Refining a minibinder against phage P2 GpU

The surface covered by this binder was a patch of strands and neighbouring loops on phage P2 GpU from Planctomycetia. Strand edges can offer backbone hydrogen bonds, while the side chains around them set the shape and chemistry a partner must match.

Target sequence: MVTYDGNNIFGAAVQLQHVTHPSAQQLNAFFGVSGSQALYGGGRGRMFLIRGILLGRTVADLNAAEASIRGFADGQARVLVDPQGRAWPNVIFRGEYIPDGRGPLATAGGWAQPYRAVFHGLT

Starting minibinder, 70 residues: SPPKKFALFEKQDDGTYLIYMYYPEGDKLTEEVVSNFPFDKETEEEVEKNKEENQKLFDKFIEDFKKANQ

Structure prediction before any mutation:
Amino acid sequence: MVTYDGNNIFGAAVQLQHVTHPSAQQLNAFFGVSGSQALYGGGRGRMFLIRGILLGRTVADLNAAEASIRGFADGQARVLVDPQGRAWPNVIFRGEYIPDGRGPLATAGGWAQPYRAVFHGLT
Amino acid sequence: SPPKKFALFEKQDDGTYLIYMYYPEGDKLTEEVVSNFPFDKETEEEVEKNKEENQKLFDKFIEDFKKANQ
């Protein structure tokens, strides 16, 4: 089960991929000016591309599920646990939540919203 | 107005689900299928509880789509 700061916020059908960013853009985005630009000679932070489907019994519940993800865009680094159970410390969310443009799907249980989101590893 | 989009869930023998997503695009119905890890217990219970109703609503969704495009 994929979690962020111990929270199960990603819904159903969660897939996670690791992606490497160009180091200059990545360093500026994650570390600011304080350290990463000076010392980032041997490694790169990670980008975690997450795809999933949020479920809600009503439109309001679906909106609350989206707000739970978006609410982590507060500048705090947290632990991301991947589908294999590996814990990745120092992961930040910058509000990069992108719902599928075709919109939510109806189901007997309510609504299903496909989405993708990007989380950034500082280390 | 156009028919809504619809999702079905099908439990596989290994305990994971197939998620079928149906998108009306004009007079055609696009299907996308996603395999997934098992749902958490609460989500699985809700999906299984609603399985027969979800099938009924899907059958109506298909009937309405055909009617709108015939």
């Amino acid at each position: 089960m994929v979690t962020y700061d111990g929270n199960n916020i990603f819904g159903a059908a969660v897939q996670l991929q690791h992606v490497t960013h160009p180091s200059a853009q990545q360093l500026n985005a994650f570390f600011g000016v304080s350290g990463s630009q000076a010392l980032y000679g041997g490694g790169r932070g990670r980008m975690f591309l997450i795809r999933g489907i949020l479920l809600g019994r009503t439109v309001a519940d679906l909106n609350a599920a989206e707000a739970s993800i978006r609410g982590f865009a507060d500048g705090q680094a947290r632990v991301l646990v991947d589908p294999q159970g590996r814990a990745w410390p120092n992961v930040i969310f910058r509000g990069e939540y992108i719902p599928d443009g075709r919109g939510p799907l109806a189901t007997a249980g309510g609504w299903a919203q496909p989405y993708r989101a990007v989380f950034h590893g500082l280390t | 107005s156009p028919p809504k989009k619809f999702a079905l869930f099908e439990k596989q023998d290994d305990g994971t689900y197939l998620i079928y997503m149906y998108y009306p695009e004009g007079d055609k119905l696009t299907e996308e299928v996603v395999s997934n890890f098992p749902f958490d217990k609460e989500t699985e219970e809700e999906v299984e509880k609603n399985k027969e109703e979800n099938q009924k609503l899907f059958d109506k969704f298909i009937e309405d789509f055909k009617k709108a495009n015939q």

All structures and changes in binding described here were computed, not measured at the bench.

The first step introduced Y23Q, in the binder's second strand, and what came out was a predicted decline in binding. Neither the tyrosine nor the glutamine version could be placed reliably on the target, so contacts could not explain the result. Tyr23 stayed.

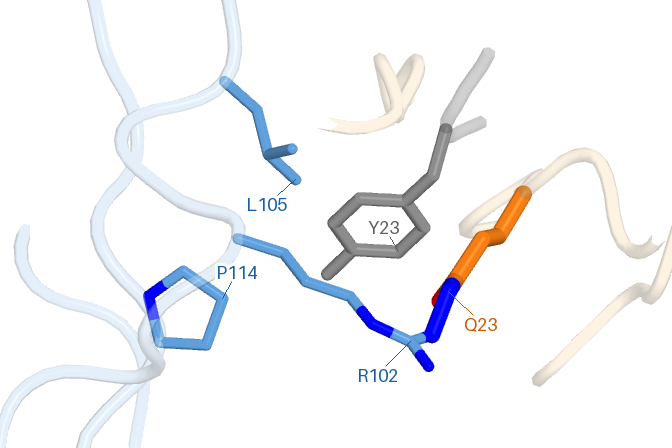
Y23Q near target Arg102, Leu105 and Pro114, with the old side chain gray, the new one orange and the target's residues blue. The close-ups each come from a single predicted structure, whose polar contacts are dashed; only those that persist from model to model count as bonds in the text.

Against the starting design, the P38I variant won on predicted affinity and became the best design so far. The binder now had a credible position, with Ile38, in its third strand, grazing target Ala12, Ala13 and Val14. Proline lacks a backbone amide hydrogen and distorts strands, so its removal may have mattered more than these light contacts.

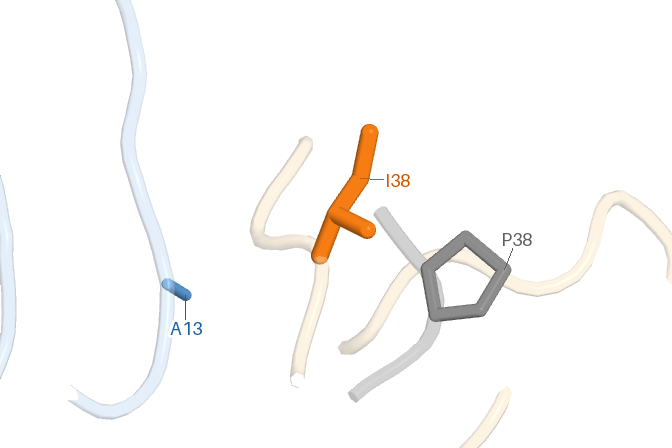
P38I beside target Ala13.

The likely effect of F9V with F37Q was that binding, as modelled, got much weaker. Binder Phe9 had rested on target Thr107, and binder Phe37 on target Ala13, Val14, Gln15 and Gly52. Without both rings, no reliable complex emerged. The pair was dropped, and this step alone could not divide the blame.

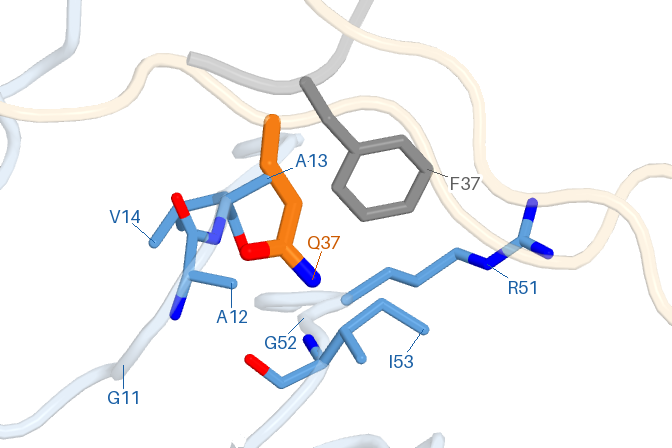
F37Q laid onto the earlier design's pose, near target Ala13, Val14, Gly52 and Ile53.

With Y23D installed, the design proved a far inferior binder in the prediction. Binder Tyr23 had lain against target Arg102 and Leu105, whereas the aspartate variant had no dependable placement. An acid might seem a good partner for arginine, but it probably could not replace the ring's broad packing surface.

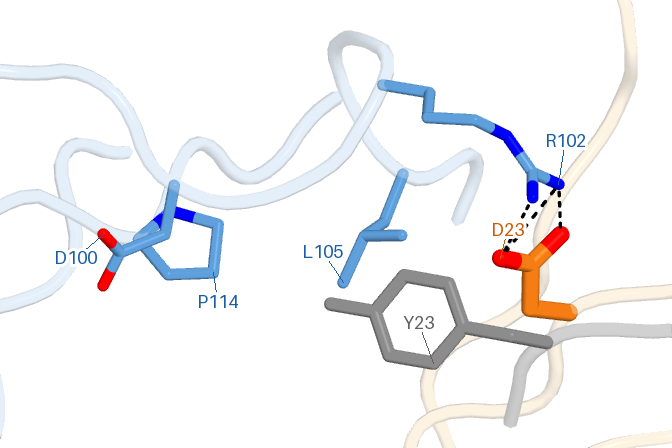
Y23D with target Asp100, Arg102, Leu105 and Pro114.

In comparison to the best design so far, the binder carrying F37W showed a loss of predicted affinity. Phenylalanine had fitted against target Ala13 to Gln15 and Gly52, and with tryptophan the binder's position became uncertain. The larger ring may have been too bulky to sit against these strands.

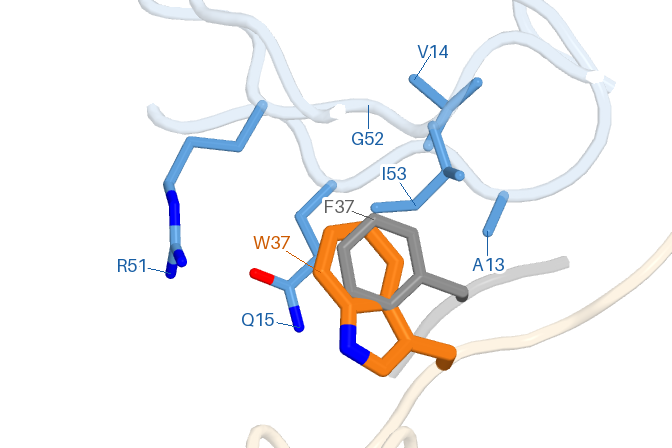
F37W among target Ala13 to Gln15 and Arg51 to Ile53.

It seemed that F39Y left predicted affinity much lower. Binder Phe39 had covered target Ala12 and Ala13 and made a backbone hydrogen bond with Ala12, but the tyrosine variant gave no trustworthy complex. Tyrosine adds only a hydroxyl, which was perhaps costly to bury against nonpolar alanines.

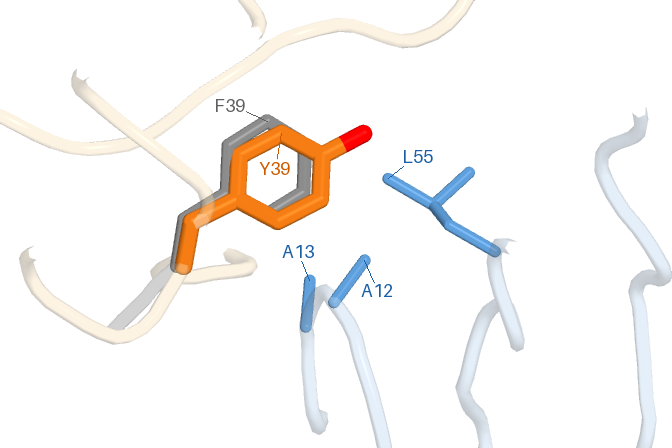
F39Y laid onto the earlier design's pose, with target Ala12, Ala13 and Leu55.

Introducing F6V, in the first strand, gave no real shift in predicted binding. Binder Phe6 had pressed against target Ala106, while valine only brushed that residue and Leu105. Elsewhere, binder Leu57 moved from target Ala108 to Ala106 and Thr107, possibly offsetting losses that included binder Asn54's hydrogen bond to Thr107. Phe6 was retained.

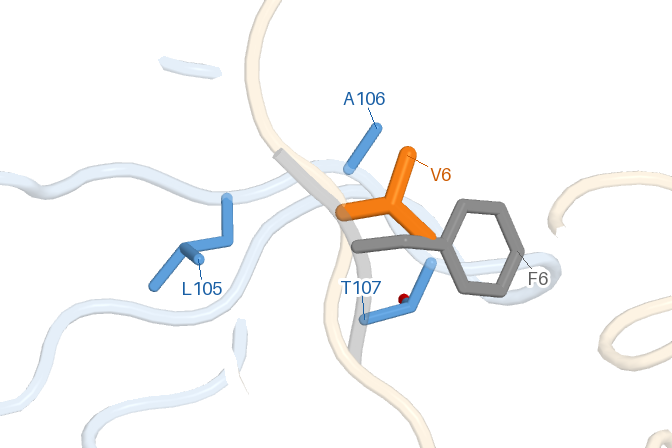
F6V beside target Leu105, Ala106 and Thr107.

Against the best design so far, F37Q alone lost on predicted affinity. The ring's contacts around target Val14 and Gly52 gave way to an uncertain placement, suggesting that a polar amide suited this site poorly. The decline was smaller than with F9V included, so losing binder Phe9 had probably added to the earlier damage.

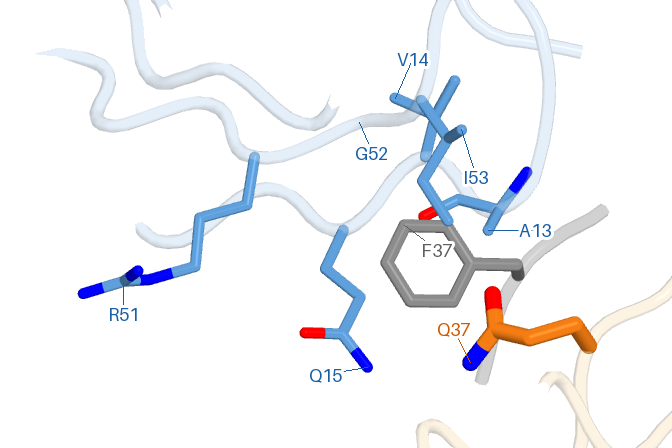
F37Q with target Ala13 to Gln15 and Arg51 to Ile53.

The predicted effect of K5R was that binding got stronger, and the replacement was kept alongside P38I. Lys5, in a binder loop, had touched target Arg102 and Leu105 and hydrogen-bonded to the backbones of Arg102 and Ala106. Arginine preserved all this, adding contact with target Gly103 and a hydrogen bond to the Pro104 backbone, while binder Ala7 settled against target Leu105. Its branched guanidinium group plausibly reached the loop's carbonyls better than lysine's amine had.

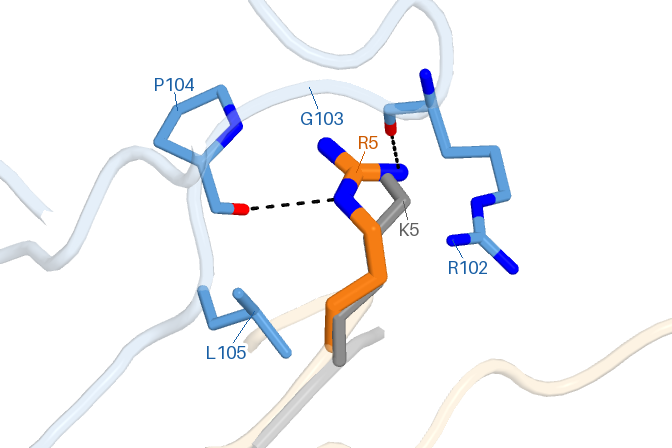
K5R against target Arg102, Gly103, Pro104 and Leu105.

With F6V installed on this new background, the design proved a far inferior binder in the model. Binder Phe6 now lay on both Ala106 and Thr107 of the target, and valine again only skimmed Leu105 and Ala106. Binder Arg5 also shifted, losing its bond to target Pro104 and gaining a salt bridge with Asp100, close to the positive Arg102. A replacement tolerated in one sequence had become costly after its neighbour changed.

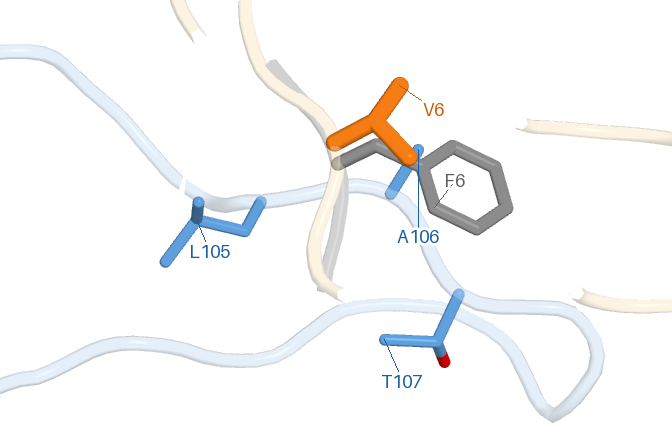
F6V near target Leu105, Ala106 and Thr107.

Compared with the best design so far, the binder carrying M21E showed a loss of computed affinity. Methionine, in the second strand, had nestled against target Leu105 and Pro114. Glutamate kept the Leu105 contact and formed a salt bridge with target Arg102, but lost Pro114 and approached the negative Asp100. Repulsion and reduced nonpolar packing probably outweighed the new ion pair.

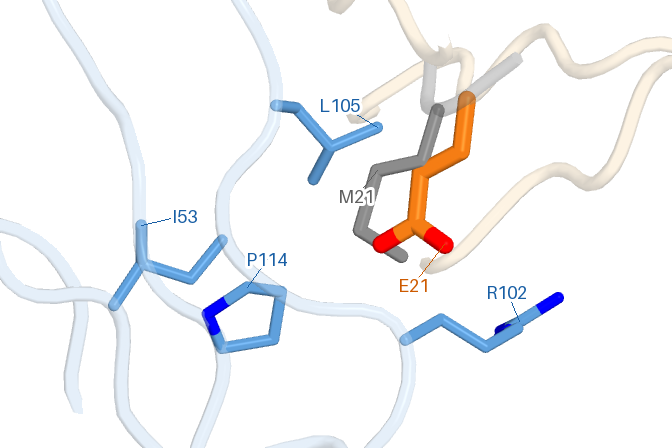
M21E among target Ile53, Arg102, Leu105 and Pro114.

It appeared that F6M with F9G left predicted affinity much lower. The binder's two phenylalanines had together covered target Ala106 and Thr107, and the variant could not be positioned with confidence. Lost ring packing or a strand loosened by glycine could each have contributed.

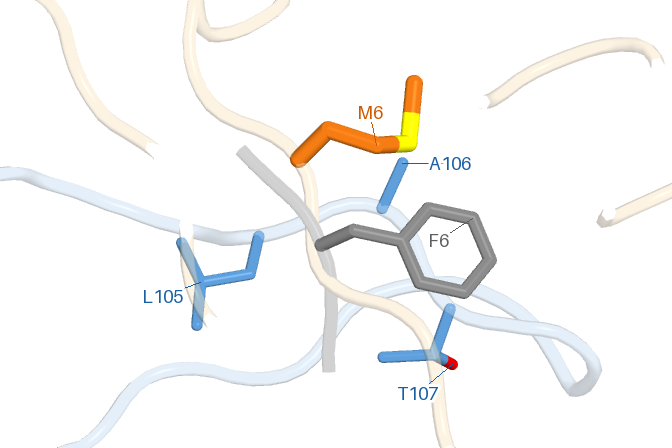
F6M with target Leu105, Ala106 and Thr107.

Introducing S35L, in the third strand, brought a decline in predicted binding. Serine had made only glancing contact with target Gln15, and the leucine's backbone hydrogen-bonded to that residue. Farther away, binder Glu46 lost its salt bridge with target Arg57. That may have mattered, as the local contacts did not explain the decline.

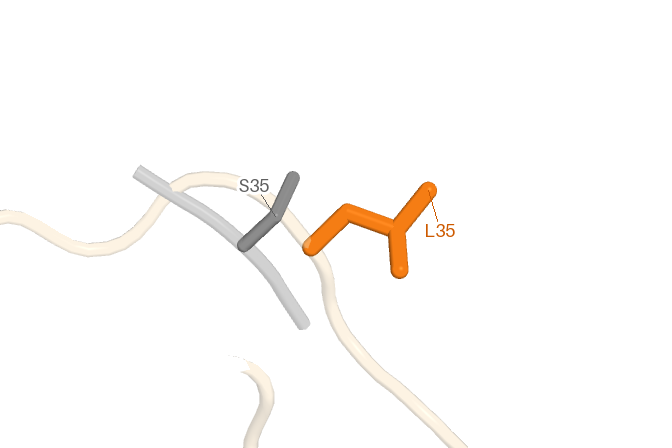
S35L, with no target residue close enough to be drawn.

Against the best design so far, the variant with Y23V and E46D lost heavily on predicted affinity. Binder Tyr23 had leaned on target Arg102 and Leu105, and Glu46, in the binder's helix, had paired with target Arg57. With both side chains shortened, no reliable complex remained. Their effects were not separated, although the result agreed with the earlier replacements of Tyr23.

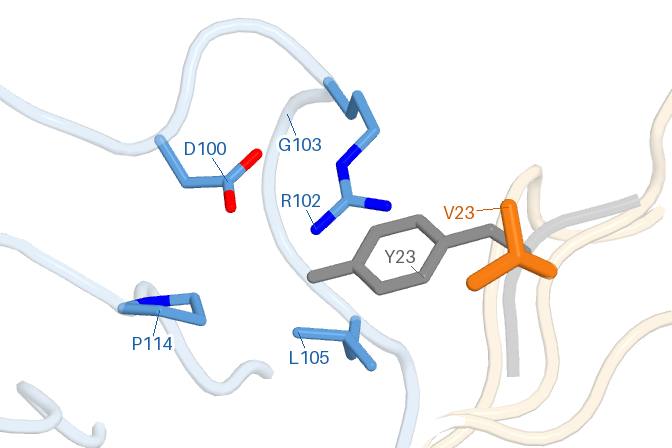
Y23V near target Asp100, Arg102, Leu105 and Pro114.

The expected effect of F37M was stronger binding, and it was carried forward. In the best design so far, binder Phe37 had touched target Val14, Gly52 and Ile53. Methionine kept those contacts and reached target Ala12 too. Read alongside tryptophan and glutamine, this suggested a site that preferred a flexible, nonpolar side chain of moderate size.

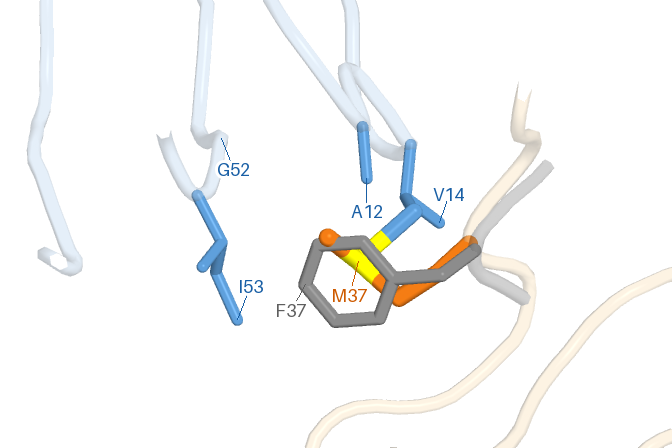
F37M among target Ala12, Val14, Gly52 and Ile53.

With N36G and T43A installed, the design proved a superior binder in the prediction, and both were kept. Binder Asn36 had grazed target Val14, and glycine lightly touched Gln15 as well. In the helix, Thr43 had brushed target Leu55, whereas alanine sat against target Ala12. Binder Met37 lost target Ile53, but binder Ile38 met target Pro83, and new backbone hydrogen bonds joined binder Ile38 and Asp40 to target Val14 and Ala12, respectively. Smaller side chains may have let the strands pair more closely, though neither replacement could be credited alone.

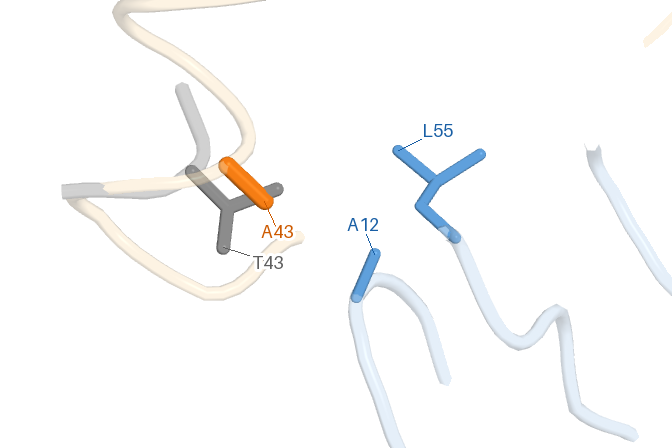
T43A with target Ala12 and Leu55.

In comparison to that design, the binder carrying A7Q and E53T showed a large loss of predicted affinity. Binder Ala7 had tucked against target Leu105 and shared a backbone hydrogen bond with Ala106, while binder Glu53 had touched target Ala108. The variant had no dependable placement. Glutamine may have crowded a tight spot, but the helix replacement could also have been responsible.

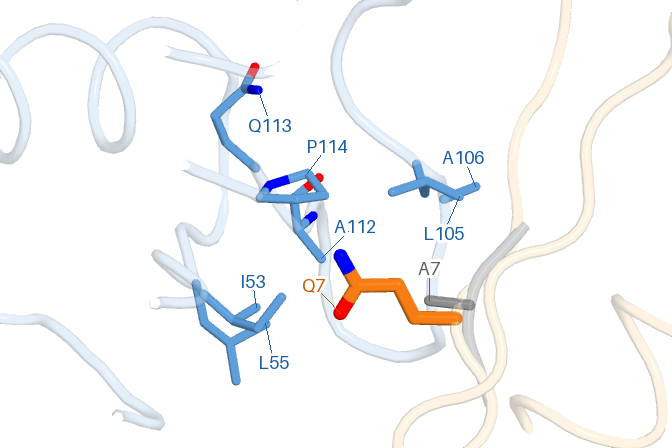
A7Q laid onto the earlier design's pose, near target Ile53, Leu55, Leu105, Ala106 and Pro114.

It seemed that F6M alone left predicted affinity lower. Methionine kept the ring's contact with target Ala106 but not with Thr107, and binder Asn50 lost touch with target Ala108. A flat ring probably spanned this part of the loop better than a narrow chain.

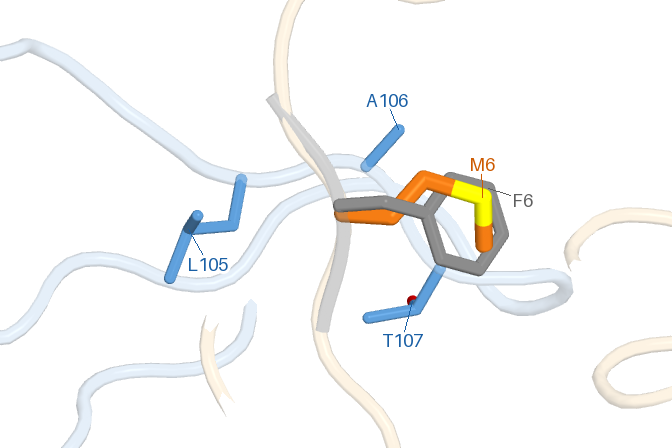
F6M beside target Leu105, Ala106 and Thr107.

The best design overall carried K5R, N36G, F37M, P38I and T43A. It was predicted to bind far better than the start, with a confidently modelled interface.

Final sequence: SPPKRFALFEKQDDGTYLIYMYYPEGDKLTEEVVSGMIFDKEAEEEVEKNKEENQKLFDKFIEDFKKANQ

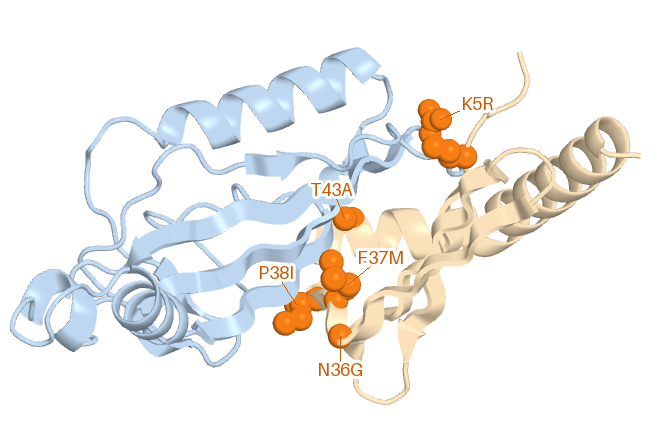
The whole final complex, with the target pale blue, the binder pale orange and the side chains that differ from the start as orange spheres.

Along target Ala12 to Gln15, the predictions favored a binder strand able to pair backbone to backbone. It did best with isoleucine in place of proline at position 38, flexible and nonpolar methionine at 37, phenylalanine at 39, and small residues at 36 and 43, which were tested only together. Tryptophan or glutamine at 37, tyrosine at 39 and leucine at 35 were disfavored.

Around target Arg102 to Ala108, the predictions favored binder Arg5 for hydrogen bonds to the loop's backbone, aromatic rings at 6, 23 and probably 9, and nonpolar Met21 against target Leu105 and Pro114. A small residue at binder position 7 also seemed worth keeping. They argued against shrinking Phe6 once Arg5 was present, and against trading packing at 21 or 23 for an acid, even with a target arginine nearby.